Engineer: How does a binder grip a site where exposed backbone and small hydrophobic patches lie among charged side chains, many of them arginines? The target is a LuxR family transcriptional regulator from Burkholderiales, and the binder is a helical minibinder of 68 residues.

Target sequence: MNVLMVDDHVMFLQGIKNLLSVLVPELRVETAGDIAHAAQLVQATDFDLVLLDWHLNATDGAESIRLLRETGCTARVVVLSGETSAALIRQSVELGAAGFIPKMYSSEMMVAALRHVLAGRIFLPSETSQAHWEEVAPAVDPRVAGLTARQMDVYRAAARGLPNKLIARQLNIAESTVKAHLTAVYGALGVRNRTEAAYQASREGLRID

Starting binder: SPAERAQERVEEIFGRLEELMMDALDDLVARSGEFGLSDRDLERISETMHRGFLAAASRAMAAAARVQ

Here is the predicted structure of the unmutated complex.
């Protein structure tokens, strides 16, 4: 399965790429920082899934989706957005998006959403109608099944390169709690530190050449 | 193989370097008020350092893979 991630926030891309490498180790993930680069990649590779930032370089996602389709992209497009209004979600669906994932999701919800879309299912949040989609919560991957939402939050921040004290400050928890969470996360991933986790994901991307 | 041994050594060295870098960033966070750094400044500094570190580790691994 080939996945394209399109976002101009490099560290967010790395965080999601790390999550994907845990969920599906054999997944081929490519990244683009702008829609022009994404269009070039789409011409060179048939992607099964595109994770598309709605606010890419001040270009709205509607224009981005139209450009990808005009370039011949037939992939399922899943929108990523920091904005989660019902109107935006509805607009995404009207544009033919196969899903919508809020960037502000907890780590548990992000893992569930990614697993759902990787299985080929439609994922839509319910910003005011949560009951509409709660019943389709995906099965948890055994490798991350024991991780709490807080542990995934800590992992996501660590994957961005944030040091333990800053993570503790932002999540309003003790630094010792951050260290304990990271130990549990790295144990589940089979790695010893942030660099191994990030490097393992990067090696898979670099070696796809 | 020589290349495999070189790669293992690079991984060990960069693991230790990452620990040192994160310790220094933690010290910067603890002393951020002394330097007038906001949480946004600390995020930017940390993310920039991490990105550069990953790029350096990747280049070192590539070089190690070519050892004969």
């Amino acid at each position: 399965m080939n996945v394209l991630m399109v976002d101009d926030h490099v560290m967010f891309l790395q965080g999601i790429k790390n999550l994907l490498s845990v969920l599906v180790p054999e997944l081929r993930v490519e990244t683009a920082g702008d829609i022009a680069h994404a269009a070039q990649l789409v011409q060179a590779t048939d992607f099964d899934l595109v994770l598309l930032d709605w606010h890419l370089n001040a270009t709205d996602g509607a224009e981005s989706i139209r450009l990808l389709r005009e370039t011949g992209c037939t992939a399922r497009v899943v929108v990523l957005s920091g904005e989660t209004s019902a109107a935006l979600i509805r607009q995404s669906v009207e544009l033919g998006a196969a899903g919508f994932i809020p960037k502000m999701y907890s780590s548990e919800m992000m893992v569930a959403a990614l697993r759902h879309v990787l299985a080929g299912r439609i994922f839509l949040p319910s910003e005011t109608s949560q009951a509409h989609w709660e019943e389709v919560a995906p099965a948890v991957d055994p490798r991350v099944a024991g991780l709490t939402a807080r542990q995934m939050d800590v992992y996501r921040a660590a994957a961005r390169g944030l040091p333990n004290k800053l993570i503790a400050r932002q999540l309003n928890i003790a630094e010792s709690t951050v260290k304990a969470h990271l130990t549990a996360v790295y144990g589940a991933l089979g790695v010893r530190n942030r660099t191994e986790a990030a490097y393992q994901a990067s090696r898979e991307g670099l070696r796809i050449d | 193989s020589p290349a495999e041994r070189a790669q293992e050594r690079v991984e060990e060295i960069f693991g230790r370097l990452e620990e040192l870098m994160m310790d220094a960033l933690d010290d910067l966070v603890a002393r951020s008020g002394e330097f007038g750094l906001s949480d946004r400044d600390l995020e930017r500094i940390s993310e920039t350092m991490h990105r550069g570190f990953l790029a350096a580790a990747s280049r070192a691994m590539a070089a190690a893979a070519r050892v004969q």

Analyst: The structures and binding outcomes here are computational estimates, and none has been measured. Each design is compared with the baseline, the best design so far.

Engineer: Binder D39, in helix 2, forms a salt bridge with target R169. Does D39E weaken the hold?

Analyst: No, the predicted hold is about the same, so the baseline stays. E39 trades the bridge for packing against target L166 and Q170 and a hydrogen bond to Q170, apparently an even exchange.

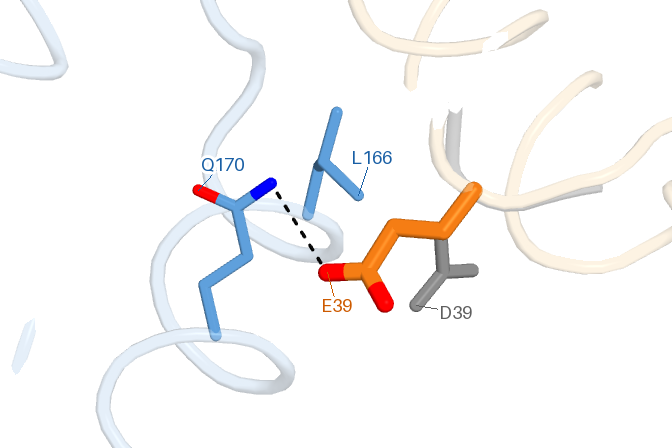
D39E beside target L166 and Q170, with the old side chain gray, the new one orange and target residues blue. In every panel, a dashed line is a polar contact in that particular model; the text goes by what most predictions agree on, which may be fewer bonds.

Engineer: Binder H50, in helix 2, rests against target R160 and G161. Does H50G bind less or more avidly?

Analyst: More avidly, by prediction, and it becomes the baseline. G50 only grazes G161, and the binder shifts, bringing its E18 against target N193 and its L54 against target R194 while shedding some other contacts. Histidine's polar ring may suit this spot poorly.

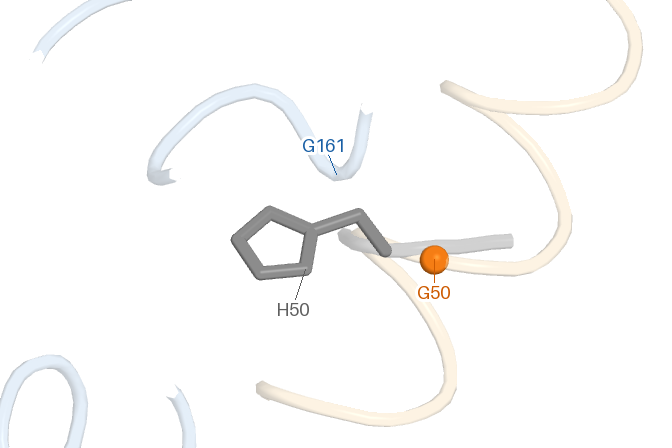
H50G beside target G161.

Engineer: Binder L25, in helix 1, lies against target P163. Is L25F beneficial, detrimental or neutral?

Analyst: Strongly detrimental in the prediction, with no reliable placement of the binder. The space beside the proline probably fits leucine but not a larger, rigid ring.

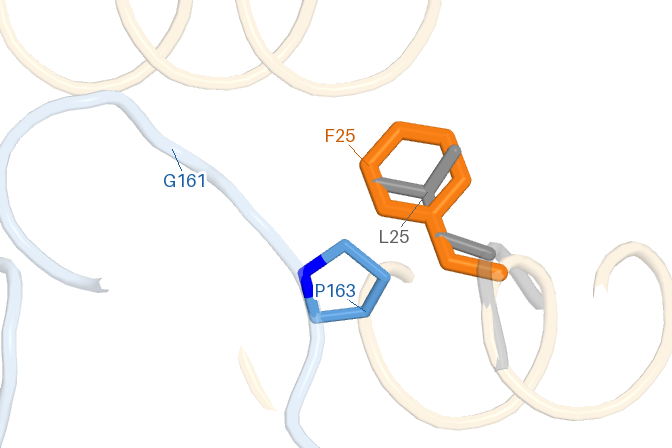
L25F overlaid on the baseline pose, with target G161 and P163.

Engineer: Binder E18, in helix 1, touches target N193 and R194 and hydrogen-bonds to the R194 and T195 backbone and the T195 side chain. Does E18Q loosen the hold?

Analyst: Yes, the predicted hold is far weaker, and no dependable pose emerges. Backbone NH groups and a hydroxyl plausibly favor a charged carboxylate, which accepts hydrogen bonds through both oxygens, over a neutral amide.

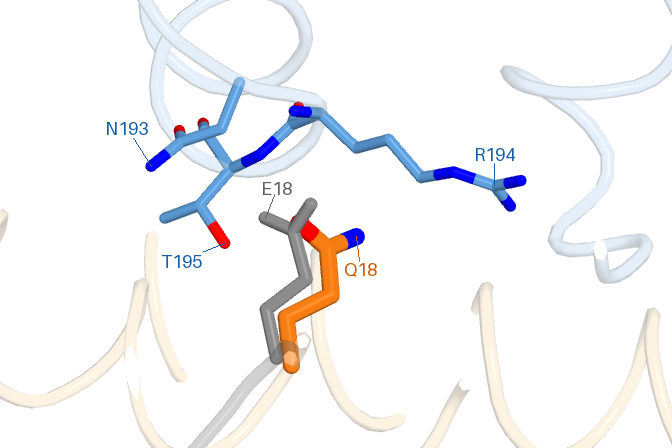
E18Q overlaid on the baseline pose, with target N193, R194 and T195.

Engineer: Binder E11, in helix 1, forms a salt bridge with target R192, near the like charge of target E196. Is E11Y less or more avid?

Analyst: Much less avid, as modelled. Y11 lies against both residues, and binder E8 now pairs with R192, but binder L54 and A57 lose contact with target R194 and T195, respectively. Either the added bulk or the missing charge could be responsible.

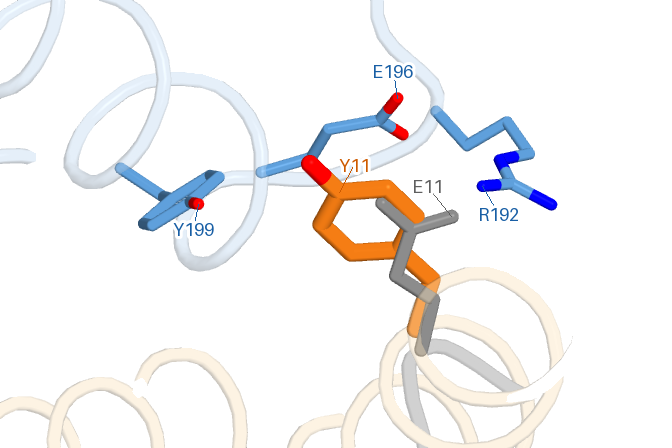
E11Y with target R192, E196 and Y199.

Engineer: Binder S32, in helix 1, only brushes target R169. Which label fits S32A: beneficial, detrimental or neutral?

Analyst: Neutral, by prediction, so S32 stays. Alanine makes no lasting target contact, and the hydroxyl seems to contribute little.

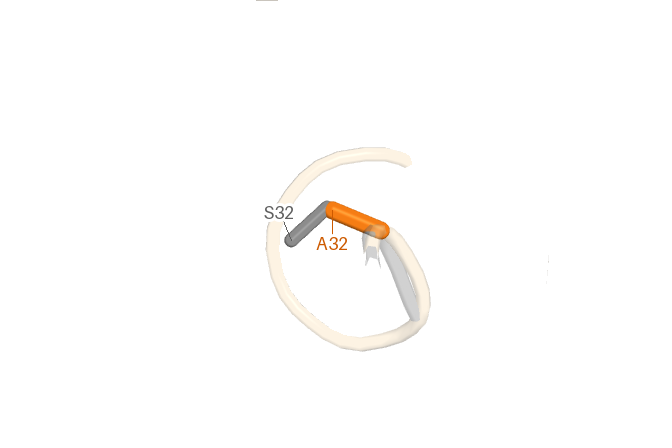
S32A, with no target residue near enough to draw.

Engineer: Binder L42, in helix 2, packs against target L166. Does L42F reduce the grip?

Analyst: Yes, the computed grip falls sharply. F42 hardly meets L166, suggesting that the flat ring cannot reproduce the fit between two leucines.

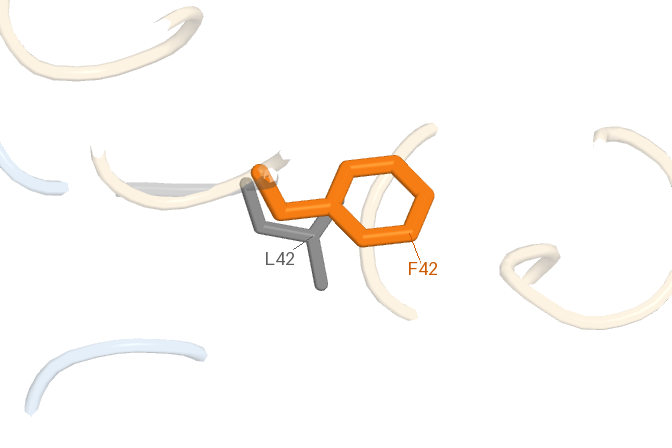
Close-up of L42F on the binder.

Engineer: Binder D26, in helix 1, touches target K165 and hydrogen-bonds to the N164 and K165 backbone, close to the target's acidic E175. Does D26N bind less or more avidly?

Analyst: About equally in the model, and D26 stays. N26 keeps the bonds and packing, so the charge appears dispensable, perhaps because removing it also relieves repulsion from E175.

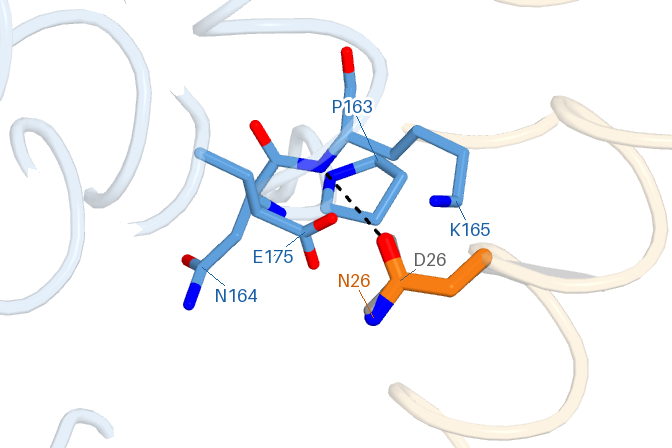
D26N with target P163, N164, K165 and E175.

Engineer: Binder E47, in helix 2, lies along target R160 and forms a salt bridge with it. Is E47D beneficial, detrimental or neutral?

Analyst: Detrimental, as predicted. D47 loses the bridge and scarcely reaches target R160 or L162. The charge is unchanged, so glutamate's extra length probably matters.

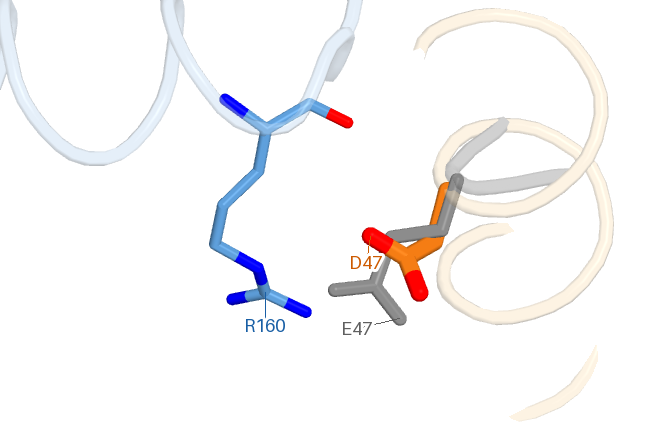
E47D beside target R160.

Engineer: Back at binder E11, which pairs with target R192, does E11D weaken the hold?

Analyst: No, the expected hold is essentially unchanged, and E11 stays. D11 loses the bridge, while binder E8 pairs with R192. That also happens with tyrosine, so keeping a modestly sized acid here may matter more than the bridge itself.

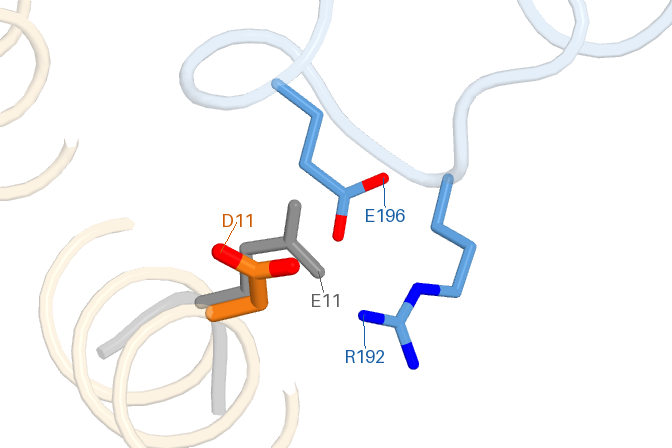
E11D with target R192 and E196.

Engineer: Binder A57, in helix 2, touches target T195. Is A57F less or more avid than the baseline?

Analyst: More avid, by prediction, making H50G/A57F the baseline. F57 reaches both T195 and target Y199, and binder F53 regains contact with T195. The ring likely covers surface that alanine leaves open.

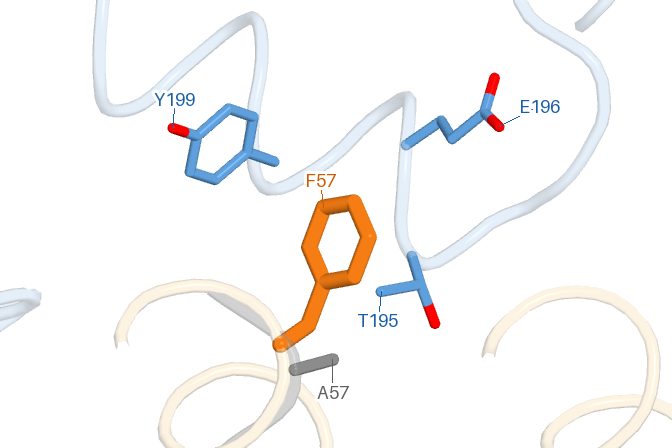
A57F with target T195, E196 and Y199.

Engineer: Binder R59, in helix 2, has no consistent target contact. Choose a label for R59M: beneficial, detrimental or neutral.

Analyst: Detrimental in the prediction. M59 has no consistent partner either, so the contacts do not explain the loss.

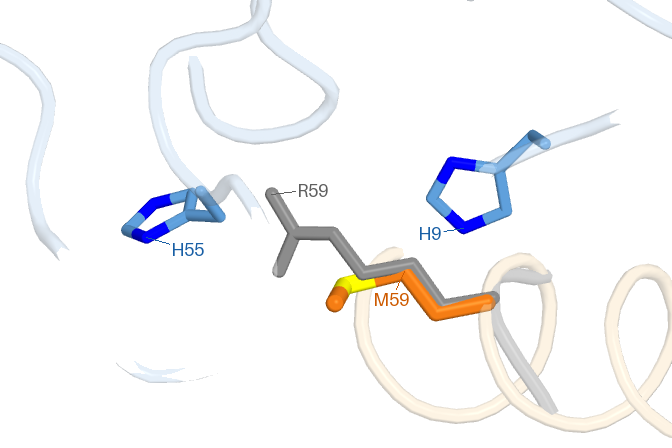
R59M with target H9 and H55.

Engineer: Binder G50 now makes no stable target contact. Does G50F reduce the hold?

Analyst: No, the predicted hold becomes firmer, and F50 joins F57 in the baseline. Its ring nestles against target R160, G161, R194, T195 and A198. Since both glycine and phenylalanine are steps up, histidine's drawback is probably polarity or geometry rather than bulk.

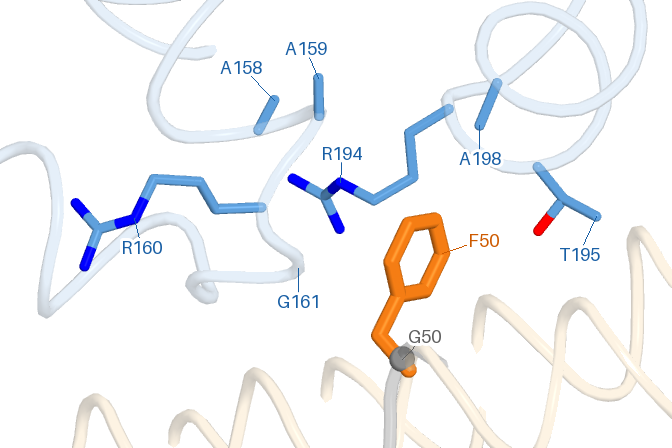
G50F among target A158, A159, R160, G161, R194, T195 and A198.

Engineer: Binder V29, in helix 1, sits against target K165 and L166, and its backbone hydrogen-bonds to target R169. Does V29Q bind less or more avidly?

Analyst: Less avidly, as computed. Q29 touches all three and bonds to the L166 backbone, but binder D26 loses its packing with target P163 and its bonds to the N164 and K165 backbone. The longer, polar side chain may dislodge that neighboring anchor.

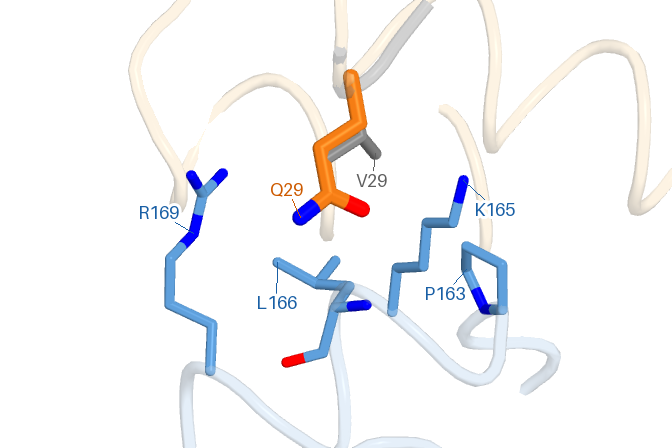
V29Q with target P163, K165, L166 and R169.

Engineer: Binder L42 still meets target L166. With F50 and F57 present, is L42F beneficial, detrimental or neutral?

Analyst: Detrimental again, by prediction. F42 once more only skims L166, which suggests a local mismatch that packing elsewhere does not repair.

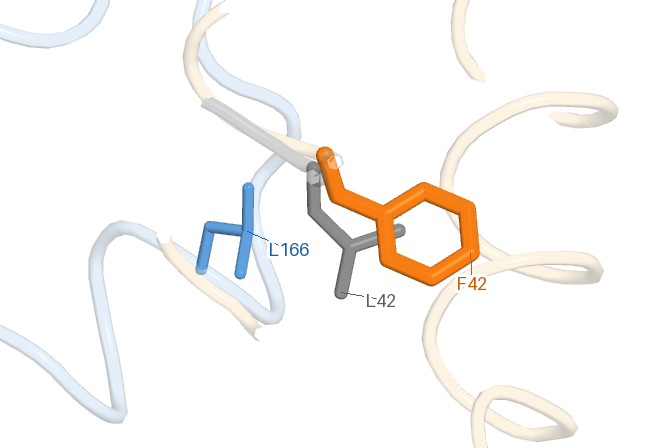
L42F beside target L166.

Engineer: Which design ranks highest overall?

Analyst: The one carrying H50F/A57F relative to the start. Its predicted binding is far better than the starting binder's, and its interface is modelled with confidence.

Final binder: SPAERAQERVEEIFGRLEELMMDALDDLVARSGEFGLSDRDLERISETMFRGFLAAFSRAMAAAARVQ

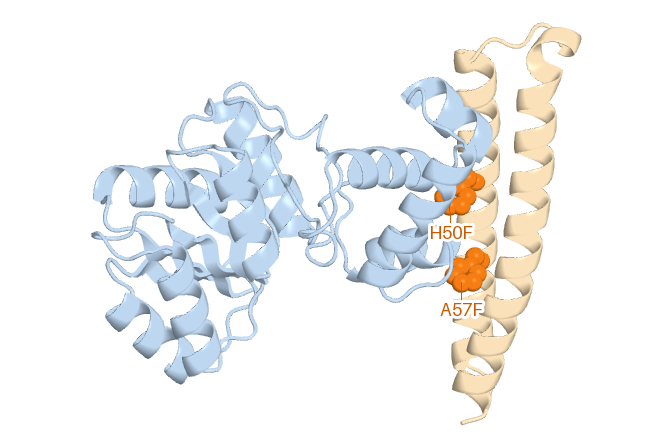
The whole final complex, with the target pale blue, the binder pale orange and the H50F/A57F side chains as orange spheres.

Engineer: What does this target want from a binder?

Analyst: The predictions favor phenylalanine at binder positions 50 and 57, covering the target from G161 across T195 to Y199. Along target P163, K165 and L166 they favor aliphatic side chains: binder L25, V29 and L42. For polar contacts they favor glutamate at 18 facing the target's R194 and T195 backbone, aspartate or asparagine at 26 facing its N164 and K165 backbone, glutamate at 47 reaching its R160, and either acid at 11.

On the binder, they disfavor phenylalanine at 25 or 42, tyrosine at 11, glutamine at 18 or 29, a shorter acid at 47 and, for unclear reasons, methionine at 59. Positions 32 and 39 appear to tolerate conservative substitutions.